# Swapping residues in a minibinder against a NarL/FixJ response regulator

The target is a Streptomycetaceae DNA-binding response regulator of the NarL/FixJ family, with REC and HTH domains.

Target sequence: MGTQPNSAGLHVALIIQNTIHRYGIEGMIRSLDGISSVHSANFGVDEIRTWERRQFDAVLASADDLATDDARDAIRGLCGRGMRVLLLVDGPDGLDVPWLAQSGAQGFVDWAGLEPRILADAVTDVTAGKFYVSATLARRLLGRAGPNPLDSAQPWGPAGATLTPRELQVLRLVAQGLSNKQVSRQLQISEHGVKRLVGNVLAKLNCPNRTLAVVRAMEDGLLAV

Starting binder: DDELPFSVEIKGLMYDEVKGGKILGIEIDFDGDLIVMTVNADKYPKKAEKLVKLTLKFLKNKTPRAFFMFFVNLIIIFKSKN

Folding the sequences together gives this model.
Amino acid sequence: MGTQPNSAGLHVALIIQNTIHRYGIEGMIRSLDGISSVHSANFGVDEIRTWERRQFDAVLASADDLATDDARDAIRGLCGRGMRVLLLVDGPDGLDVPWLAQSGAQGFVDWAGLEPRILADAVTDVTAGKFYVSATLARRLLGRAGPNPLDSAQPWGPAGATLTPRELQVLRLVAQGLSNKQVSRQLQISEHGVKRLVGNVLAKLNCPNRTLAVVRAMEDGLLAV
Amino acid sequence: DDELPFSVEIKGLMYDEVKGGKILGIEIDFDGDLIVMTVNADKYPKKAEKLVKLTLKFLKNKTPRAFFMFFVNLIIIFKSKN
């Protein structure tokens, strides 16, 4: 055991090459209750490879410094040795998000809006073996995942998750065993219109076929006879 | 502790058939902000299938790691060419 597990405080390592960022993070970490030491290192030195798994309770690294295979291998090596790594991420736009997910890191925090309280929460969770993701990072990931113009279509319909009155009429007739032709005659619309309405019902009920849609609707109480 | 530092709820997941094909959409309420994402299921059927599976997996297990993987995979789905 390299560190004192029942000692008065935590030992934190920083791997942050940007000098202003490193000093800011160091200042925040030293201001937290229960921190015994803060040690800074760079990816360009072999020191990191000598670290033992219990030497530091947490390792904070900037994801901006992970552009090279050597830096990425160093982080994976730390994680593989059981080190609890927290990655500081500067927005989602230029980052290799799939690599970050597979890095083995114990948590992710966005540089944007970072303050001592957020960092304290992240360090607390990570040192306890819990996974951490900051709200600001989560929001940016969702914003980046937004509609792609090449994939985009009309905005999600105004009714959203509910059937329209006409769609419910169609579902009721389908549940009675009527064919699209019979439904079209009863509702006095074209068979093409019926097919479109049936497709909308299947989509809104998340069903691959009309038989399953009827079963699902009966279970959910959508069919008021 | 499995709590998230934010509120997230899936408001809806459904297909809609519009001019130009079948559209799969997801609505996410994130701390009161509504985020809507869509994919053309005829043009990108593998993306649509992945989005459904991802959403159902997330709804089944809402741990902080599951939320992170959900966010990561949304990026992959919506930034993928295929």

All structures and binding outcomes here are computational estimates, and none has been measured.

## Leu4→Phe/Val18→Ala/Ile76→Thr

The starting binder, our first template, has no reliable pose from which to read contacts. What happens when its loop residues Leu4 and Val18 change along with Ile76 in helix 2?

Prediction: Binding is reduced, and the template stays. The pose remains uncertain, so contacts offer no explanation.

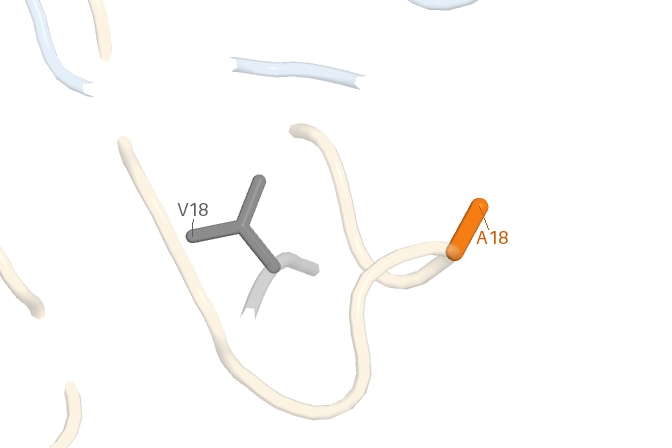
Val18→Ala, old binder overlaid on the new pose, with the old side chain gray, the new one orange and no target residues (otherwise blue) near enough to draw. The close-ups each come from a single predicted structure, whose polar contacts are dashed; the text counts only contacts that most of the models share.

## Phe71→Leu

Binder Phe71 sits in helix 2, its partners unknown. What does a smaller, aliphatic side chain do here?

Prediction: Binding is greatly improved, and this variant becomes the template. A definite pose emerges, with Leu71 against target Ala138, Leu141 and Leu142. Leucine probably fits this hydrophobic helical face better than a bulky ring.

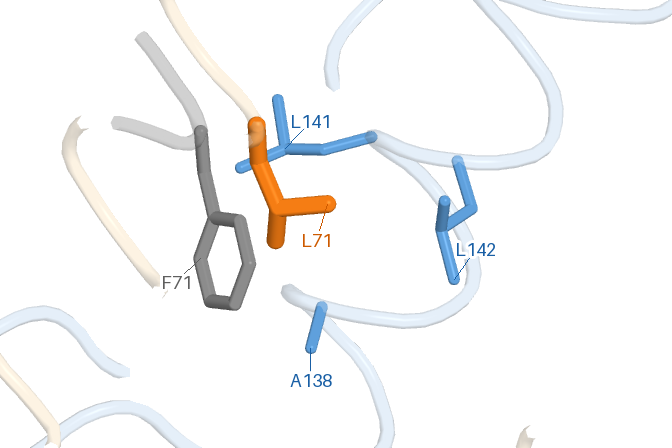
Phe71→Leu with target Ala138, Leu141 and Leu142.

## Leu13→Glu/Glu49→Arg

Binder Leu13 in strand 1 meets target Leu163 through packing and a backbone hydrogen bond, while binder Glu49 in helix 1 grazes target Arg216. How do new charges fare?

Prediction: Binding is sharply reduced, so both swaps are dropped. Glu13 only skims target Trp156, Arg49 has no lasting partner, and the shifted binder loses target Lys130, Tyr132 and Ser134. Either charge could be responsible.

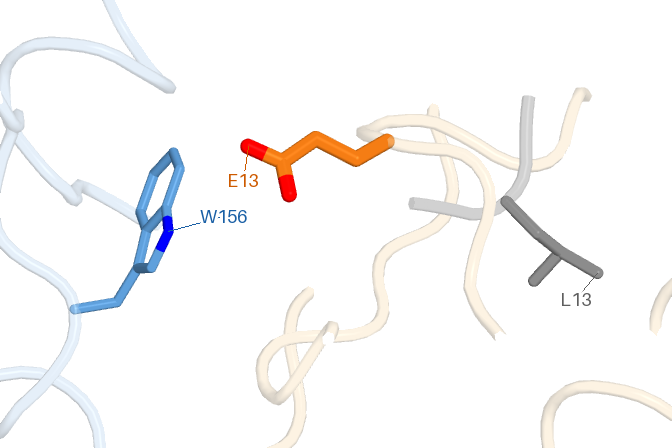
Leu13→Glu near target Trp156, old binder overlaid on the new pose.

## Leu13→Pro/Lys53→Glu/Val72→Leu

Binder Leu13 touches target Leu163, Lys53 in helix 1 touches target Leu222, and Val72 in helix 2 touches target Val97 and Ala101. What if all three change?

Prediction: Binding is essentially unchanged, and the template stands. Pro13 and Glu53 lack steady contacts, while Leu72 adds target Leu100 and Leu141. Target Lys130, Tyr132 and Ser134 are lost again, so those losses alone may not explain the previous result.

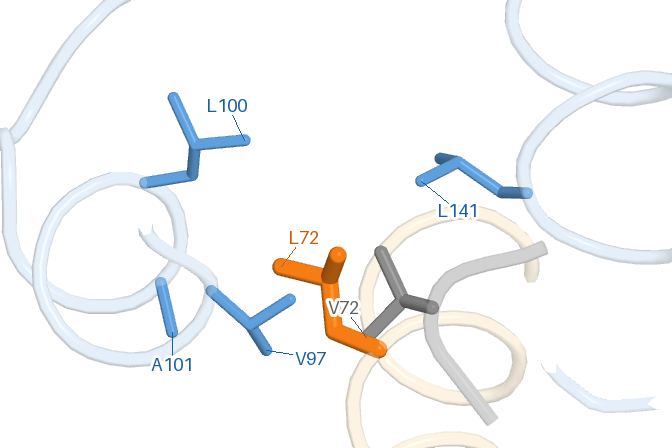
Val72→Leu with target Val97, Leu100, Ala101 and Leu141.

## Pro5→Ser/Met14→Phe/Phe78→Met

Binder loop residue Pro5 rests on target Tyr132, and Met14 in strand 1 on target Trp156 and Thr162. Binder Phe78 in helix 2 brushes target Ala145, Asn148 and Leu150. What follows from replacing them?

Prediction: Binding is greatly reduced, and the variant is set aside. No dependable pose remains, so no single swap can be blamed.

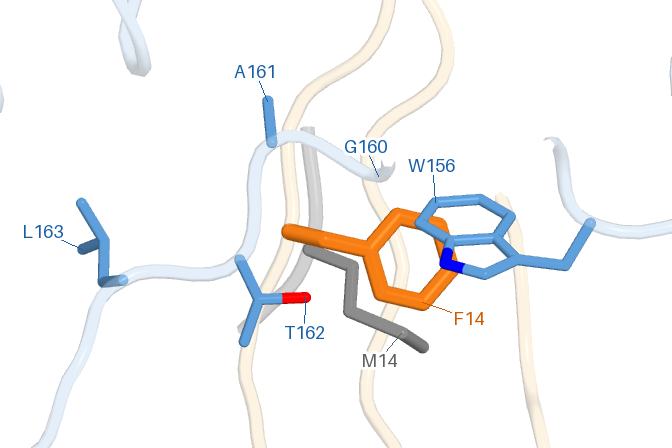
Met14→Phe overlaid on the earlier pose, near target Trp156, Thr162 and Leu163.

## Ile35→Tyr

In strand 3, binder Ile35 lies against target Leu142. How does an aromatic ring compare?

Prediction: Binding is improved, giving a new template. Tyr35 keeps the same partner, and a shift brings binder Phe30 onto target Ala135 while some other contacts lapse. The broad ring may cover the target's leucine better.

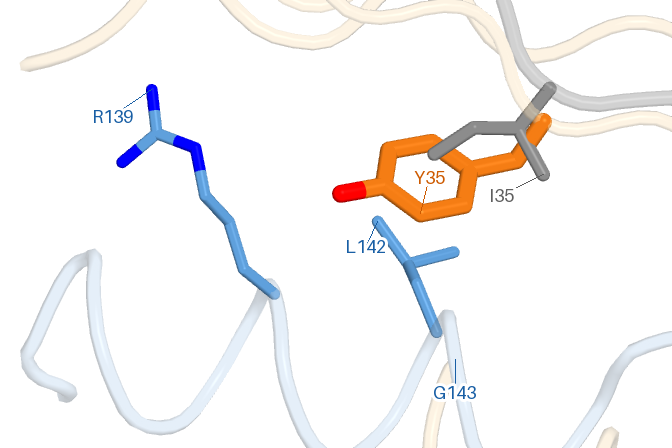
Ile35→Tyr with target Arg139, Leu142 and Gly143, old binder overlaid on the new pose.

## Val72→Met

Binder Val72 still touches target Val97 and Ala101. What does a longer, flexible side chain bring?

Prediction: Binding is reduced, so valine stays. Met72 also reaches target Leu100 and Leu141, as leucine did without a net penalty in a combined variant. The contacts therefore do not explain the loss, though ordering a flexible methionine may carry a cost.

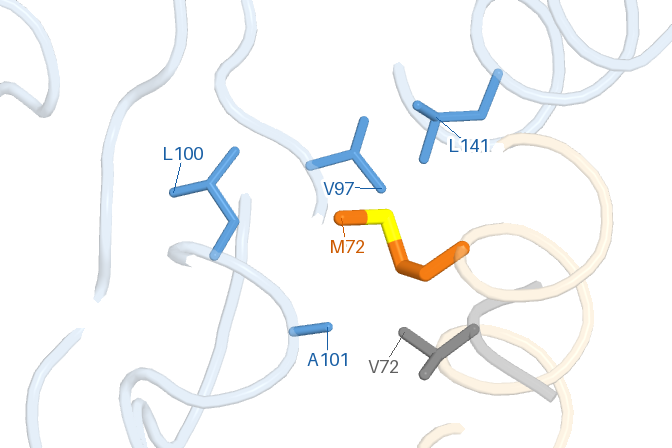
Val72→Met with target Val97, Leu100, Ala101 and Leu141.

## Met37→Val

Binder Met37 in strand 3 covers target Ala145 and Gly146. How does a short, branched residue fare?

Prediction: The swap leaves binding reduced and is not kept. Val37 scarcely reaches target Ala145, suggesting that this position needs length.

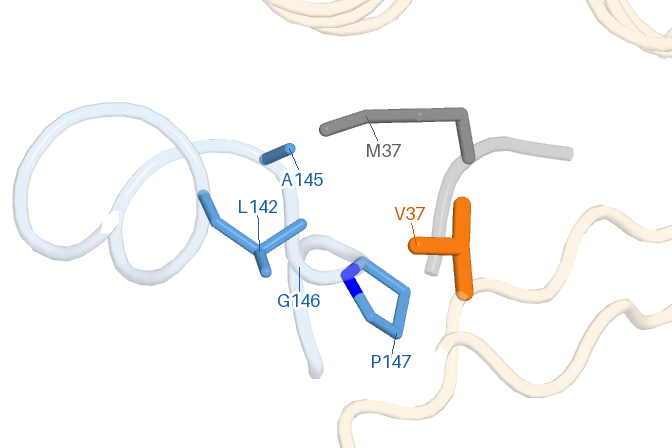
Met37→Val with target Leu142, Ala145, Gly146 and Pro147.

## Asp16→Lys/Ile75→Val

Binder Asp16 in strand 1 has no steady partner, while Ile75 in helix 2 meets target Leu141, Arg144 and Ala145. What comes of reversing one's charge and trimming the other?

Prediction: Binding is improved, and both swaps carry forward. Lys16 grazes target Trp156 and Gly157, and Val75 adds target Val97. Binder Val36, Ile76 and Phe78 also gain contacts. The helix may seat better, but neither swap is tested alone.

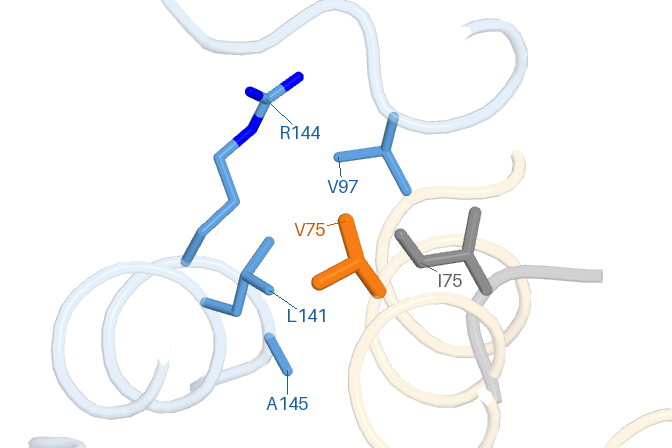
Ile75→Val with target Val97, Leu141, Arg144 and Ala145.

## Lys79→Glu

Binder Lys79 in helix 2 hydrogen-bonds to the backbone of target Arg144 and touches target Ala145. Does its charge matter?

Prediction: Binding is about unchanged, and lysine remains. Glu79 lies against target Arg144 and forms a salt bridge with it, perhaps an even trade for the old interactions.

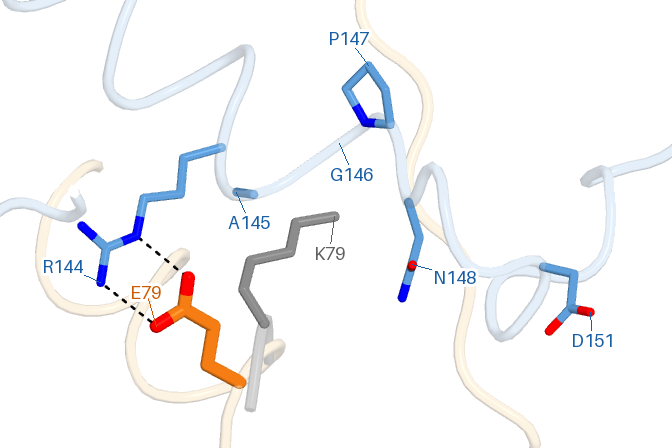
Lys79→Glu near target Arg144, Ala145 and Asp151.

## Met14→Glu/Met37→Tyr/Phe78→Arg

Binder Met14 contacts target Trp156, Met37 contacts target Ala145 and Gly146, and Phe78 also meets target Ala145. What do more polar side chains do?

Prediction: Binding is improved, making this the template. Glu14 stays on target Trp156. Tyr37 keeps methionine's partners and adds target Leu142, hydrogen-bonding to its backbone. Arg78 hydrogen-bonds to the backbone of target Ala145 and forms a salt bridge with target Asp151. These polar links plausibly help, though the credit belongs to the set.

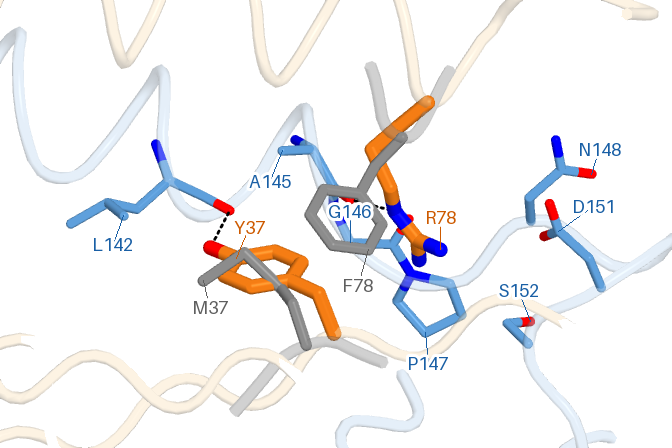
Met37→Tyr/Phe78→Arg with target Leu142, Ala145, Gly146 and Asp151.

## Leu34→Thr/Lys43→Tyr

Neither binder Leu34 in strand 3 nor Lys43 in a loop steadily touches the target. Does swapping them make a difference?

Prediction: Binding is effectively unchanged, and neither swap is retained. The new residues also lack stable contacts, which probably explains the result.

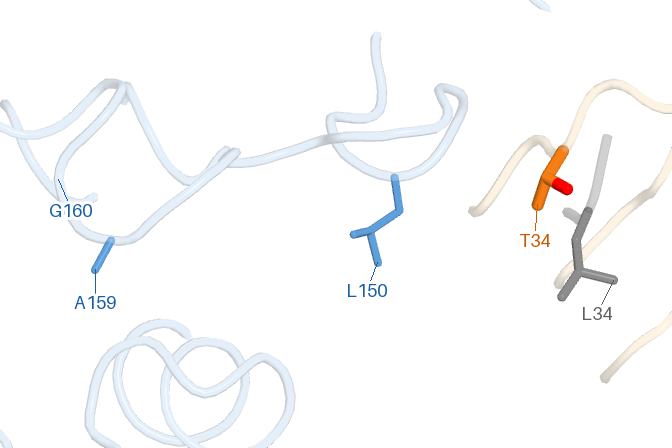
Leu34→Thr near target Leu150, Ala159 and Gly160.

## Lys16→His/Glu27→Trp/Met69→Lys

Binder Lys16 now rests on target Trp156, which Glu27 in strand 2 only brushes. Binder Met69 in helix 2 grazes target Ala101. How does this trio of swaps fare?

Prediction: With binding roughly unchanged, the template holds. Trp27 reaches target Leu168, Leu222, Leu223 and Ala224, but His16 merely skims target Gly221 and Lys69 has no steady partner. Gains and losses may cancel.

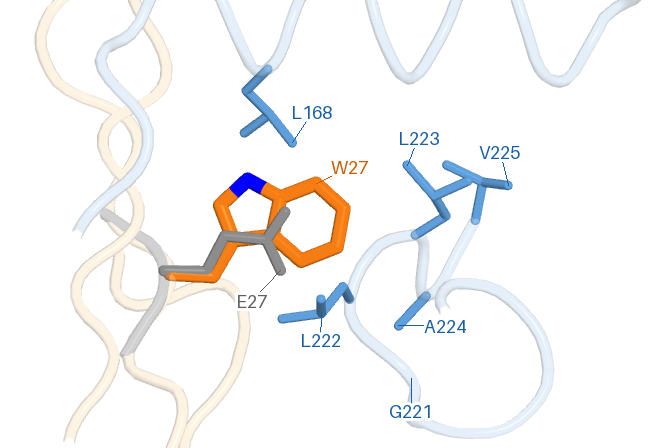
Glu27→Trp with target Leu168, Leu222, Leu223 and Ala224, old binder overlaid on the new pose.

## Asp31→Leu/Leu34→Met

Binder loop residue Asp31 lightly touches target Arg139, and binder Leu34 has no partner. What do these hydrophobic replacements do?

Prediction: Binding comes out nearly unchanged, and the template stays. Leu31 grazes target Ala135 and Arg139, and Met34 meets target Pro208. Binder Lys79 loses its hydrogen bond, possibly offsetting any gain.

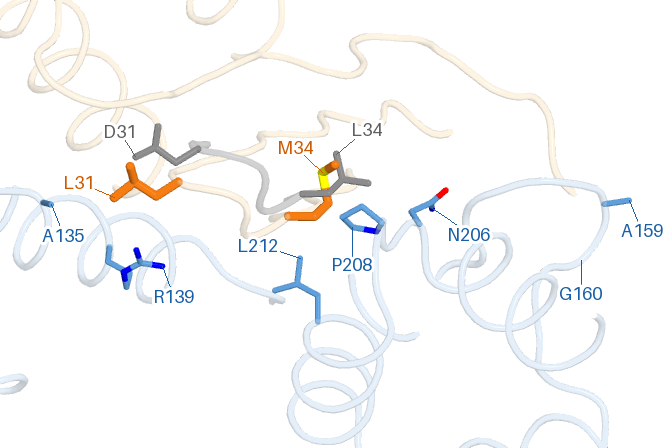
Asp31→Leu/Leu34→Met near target Ala135, Arg139 and Pro208.

## Pro64→Gln/Arg78→Met

In helix 2, binder Pro64 sits on target Phe131, while binder Arg78 links to target Ala145 and Asp151. What if the first turns polar and the second nonpolar?

Prediction: Binding is largely unchanged, so the pair is left out. Gln64 touches target Phe131, Tyr132 and Val133, hydrogen-bonding to the backbone there. Met78 rests on target Ala145 without arginine's polar links. The two effects may balance.

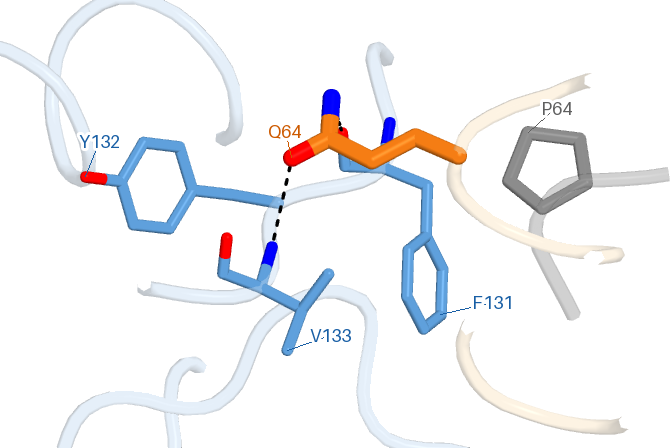
Pro64→Gln with target Phe131, Tyr132 and Val133.

## Val18→Tyr

Binder loop residue Val18 makes no lasting target contact. What does a large ring change?

Prediction: Binding is practically unchanged, and valine is kept. Tyr18 reaches target Pro155 and Trp156, while binder Ile76 loses target Pro98. Extra packing on this target loop may be worth little.

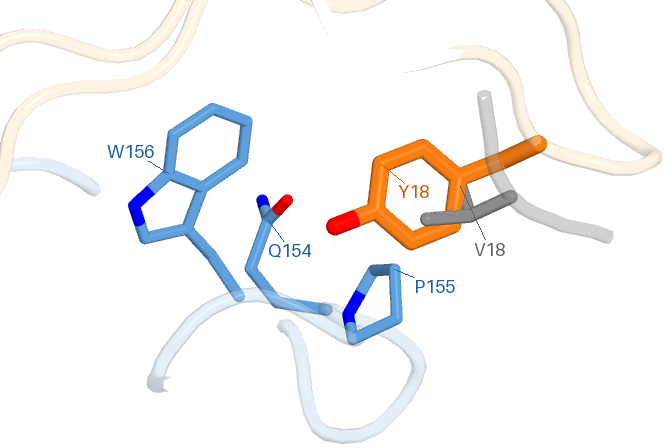
Val18→Tyr with target Gln154, Pro155 and Trp156.

## The final design and what the target wants

The best design is the Met14→Glu/Met37→Tyr/Phe78→Arg variant, which also carries Phe71→Leu, Ile35→Tyr and Asp16→Lys/Ile75→Val. Its predicted binding is greatly improved over the start, and its interface is modelled with confidence.

Final binder: DDELPFSVEIKGLEYKEVKGGKILGIEIDFDGDLYVYTVNADKYPKKAEKLVKLTLKFLKNKTPRAFFMFLVNLVIIRKSKN

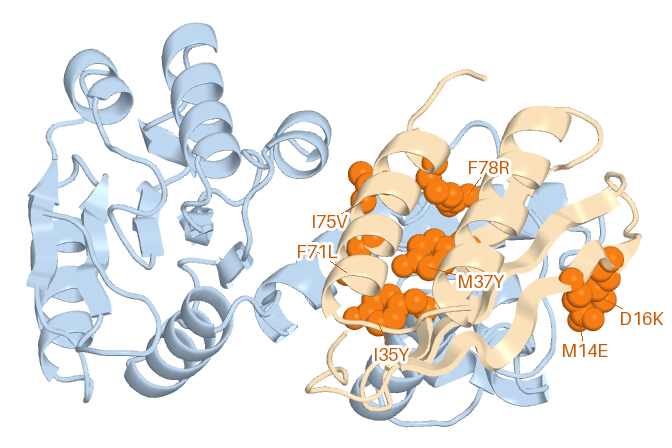
The final complex, with the target pale blue, the binder pale orange and side chains that differ from the start as orange spheres.

The predictions favor a hydrophobic face on binder helix 2, with Phe68, Leu71, Val72 and Val75 covering the patch around target Val97, Ala138 and Leu141. Modest size suits its middle: leucine outperforms phenylalanine at 71, and valine outperforms methionine at 72. Binder strand 3 favors larger side chains, with Tyr35 and Tyr37 joining Phe30 around target Leu142.

Around this core, binder Asp33 pairs with target Arg139, and binder Lys47 and Arg78 with target Asp151. Binder Glu14, Lys16, Ile23, Val36 and Thr38 surround target Trp156. Of the retained swaps, only those at 71 and 35 are supported individually.

The predictions argue against shortening binder position 37 to valine, and against the combinations containing Thr76, Glu13 or Phe14. They give little reason to chase outlying contacts from binder positions 18, 27 or 34.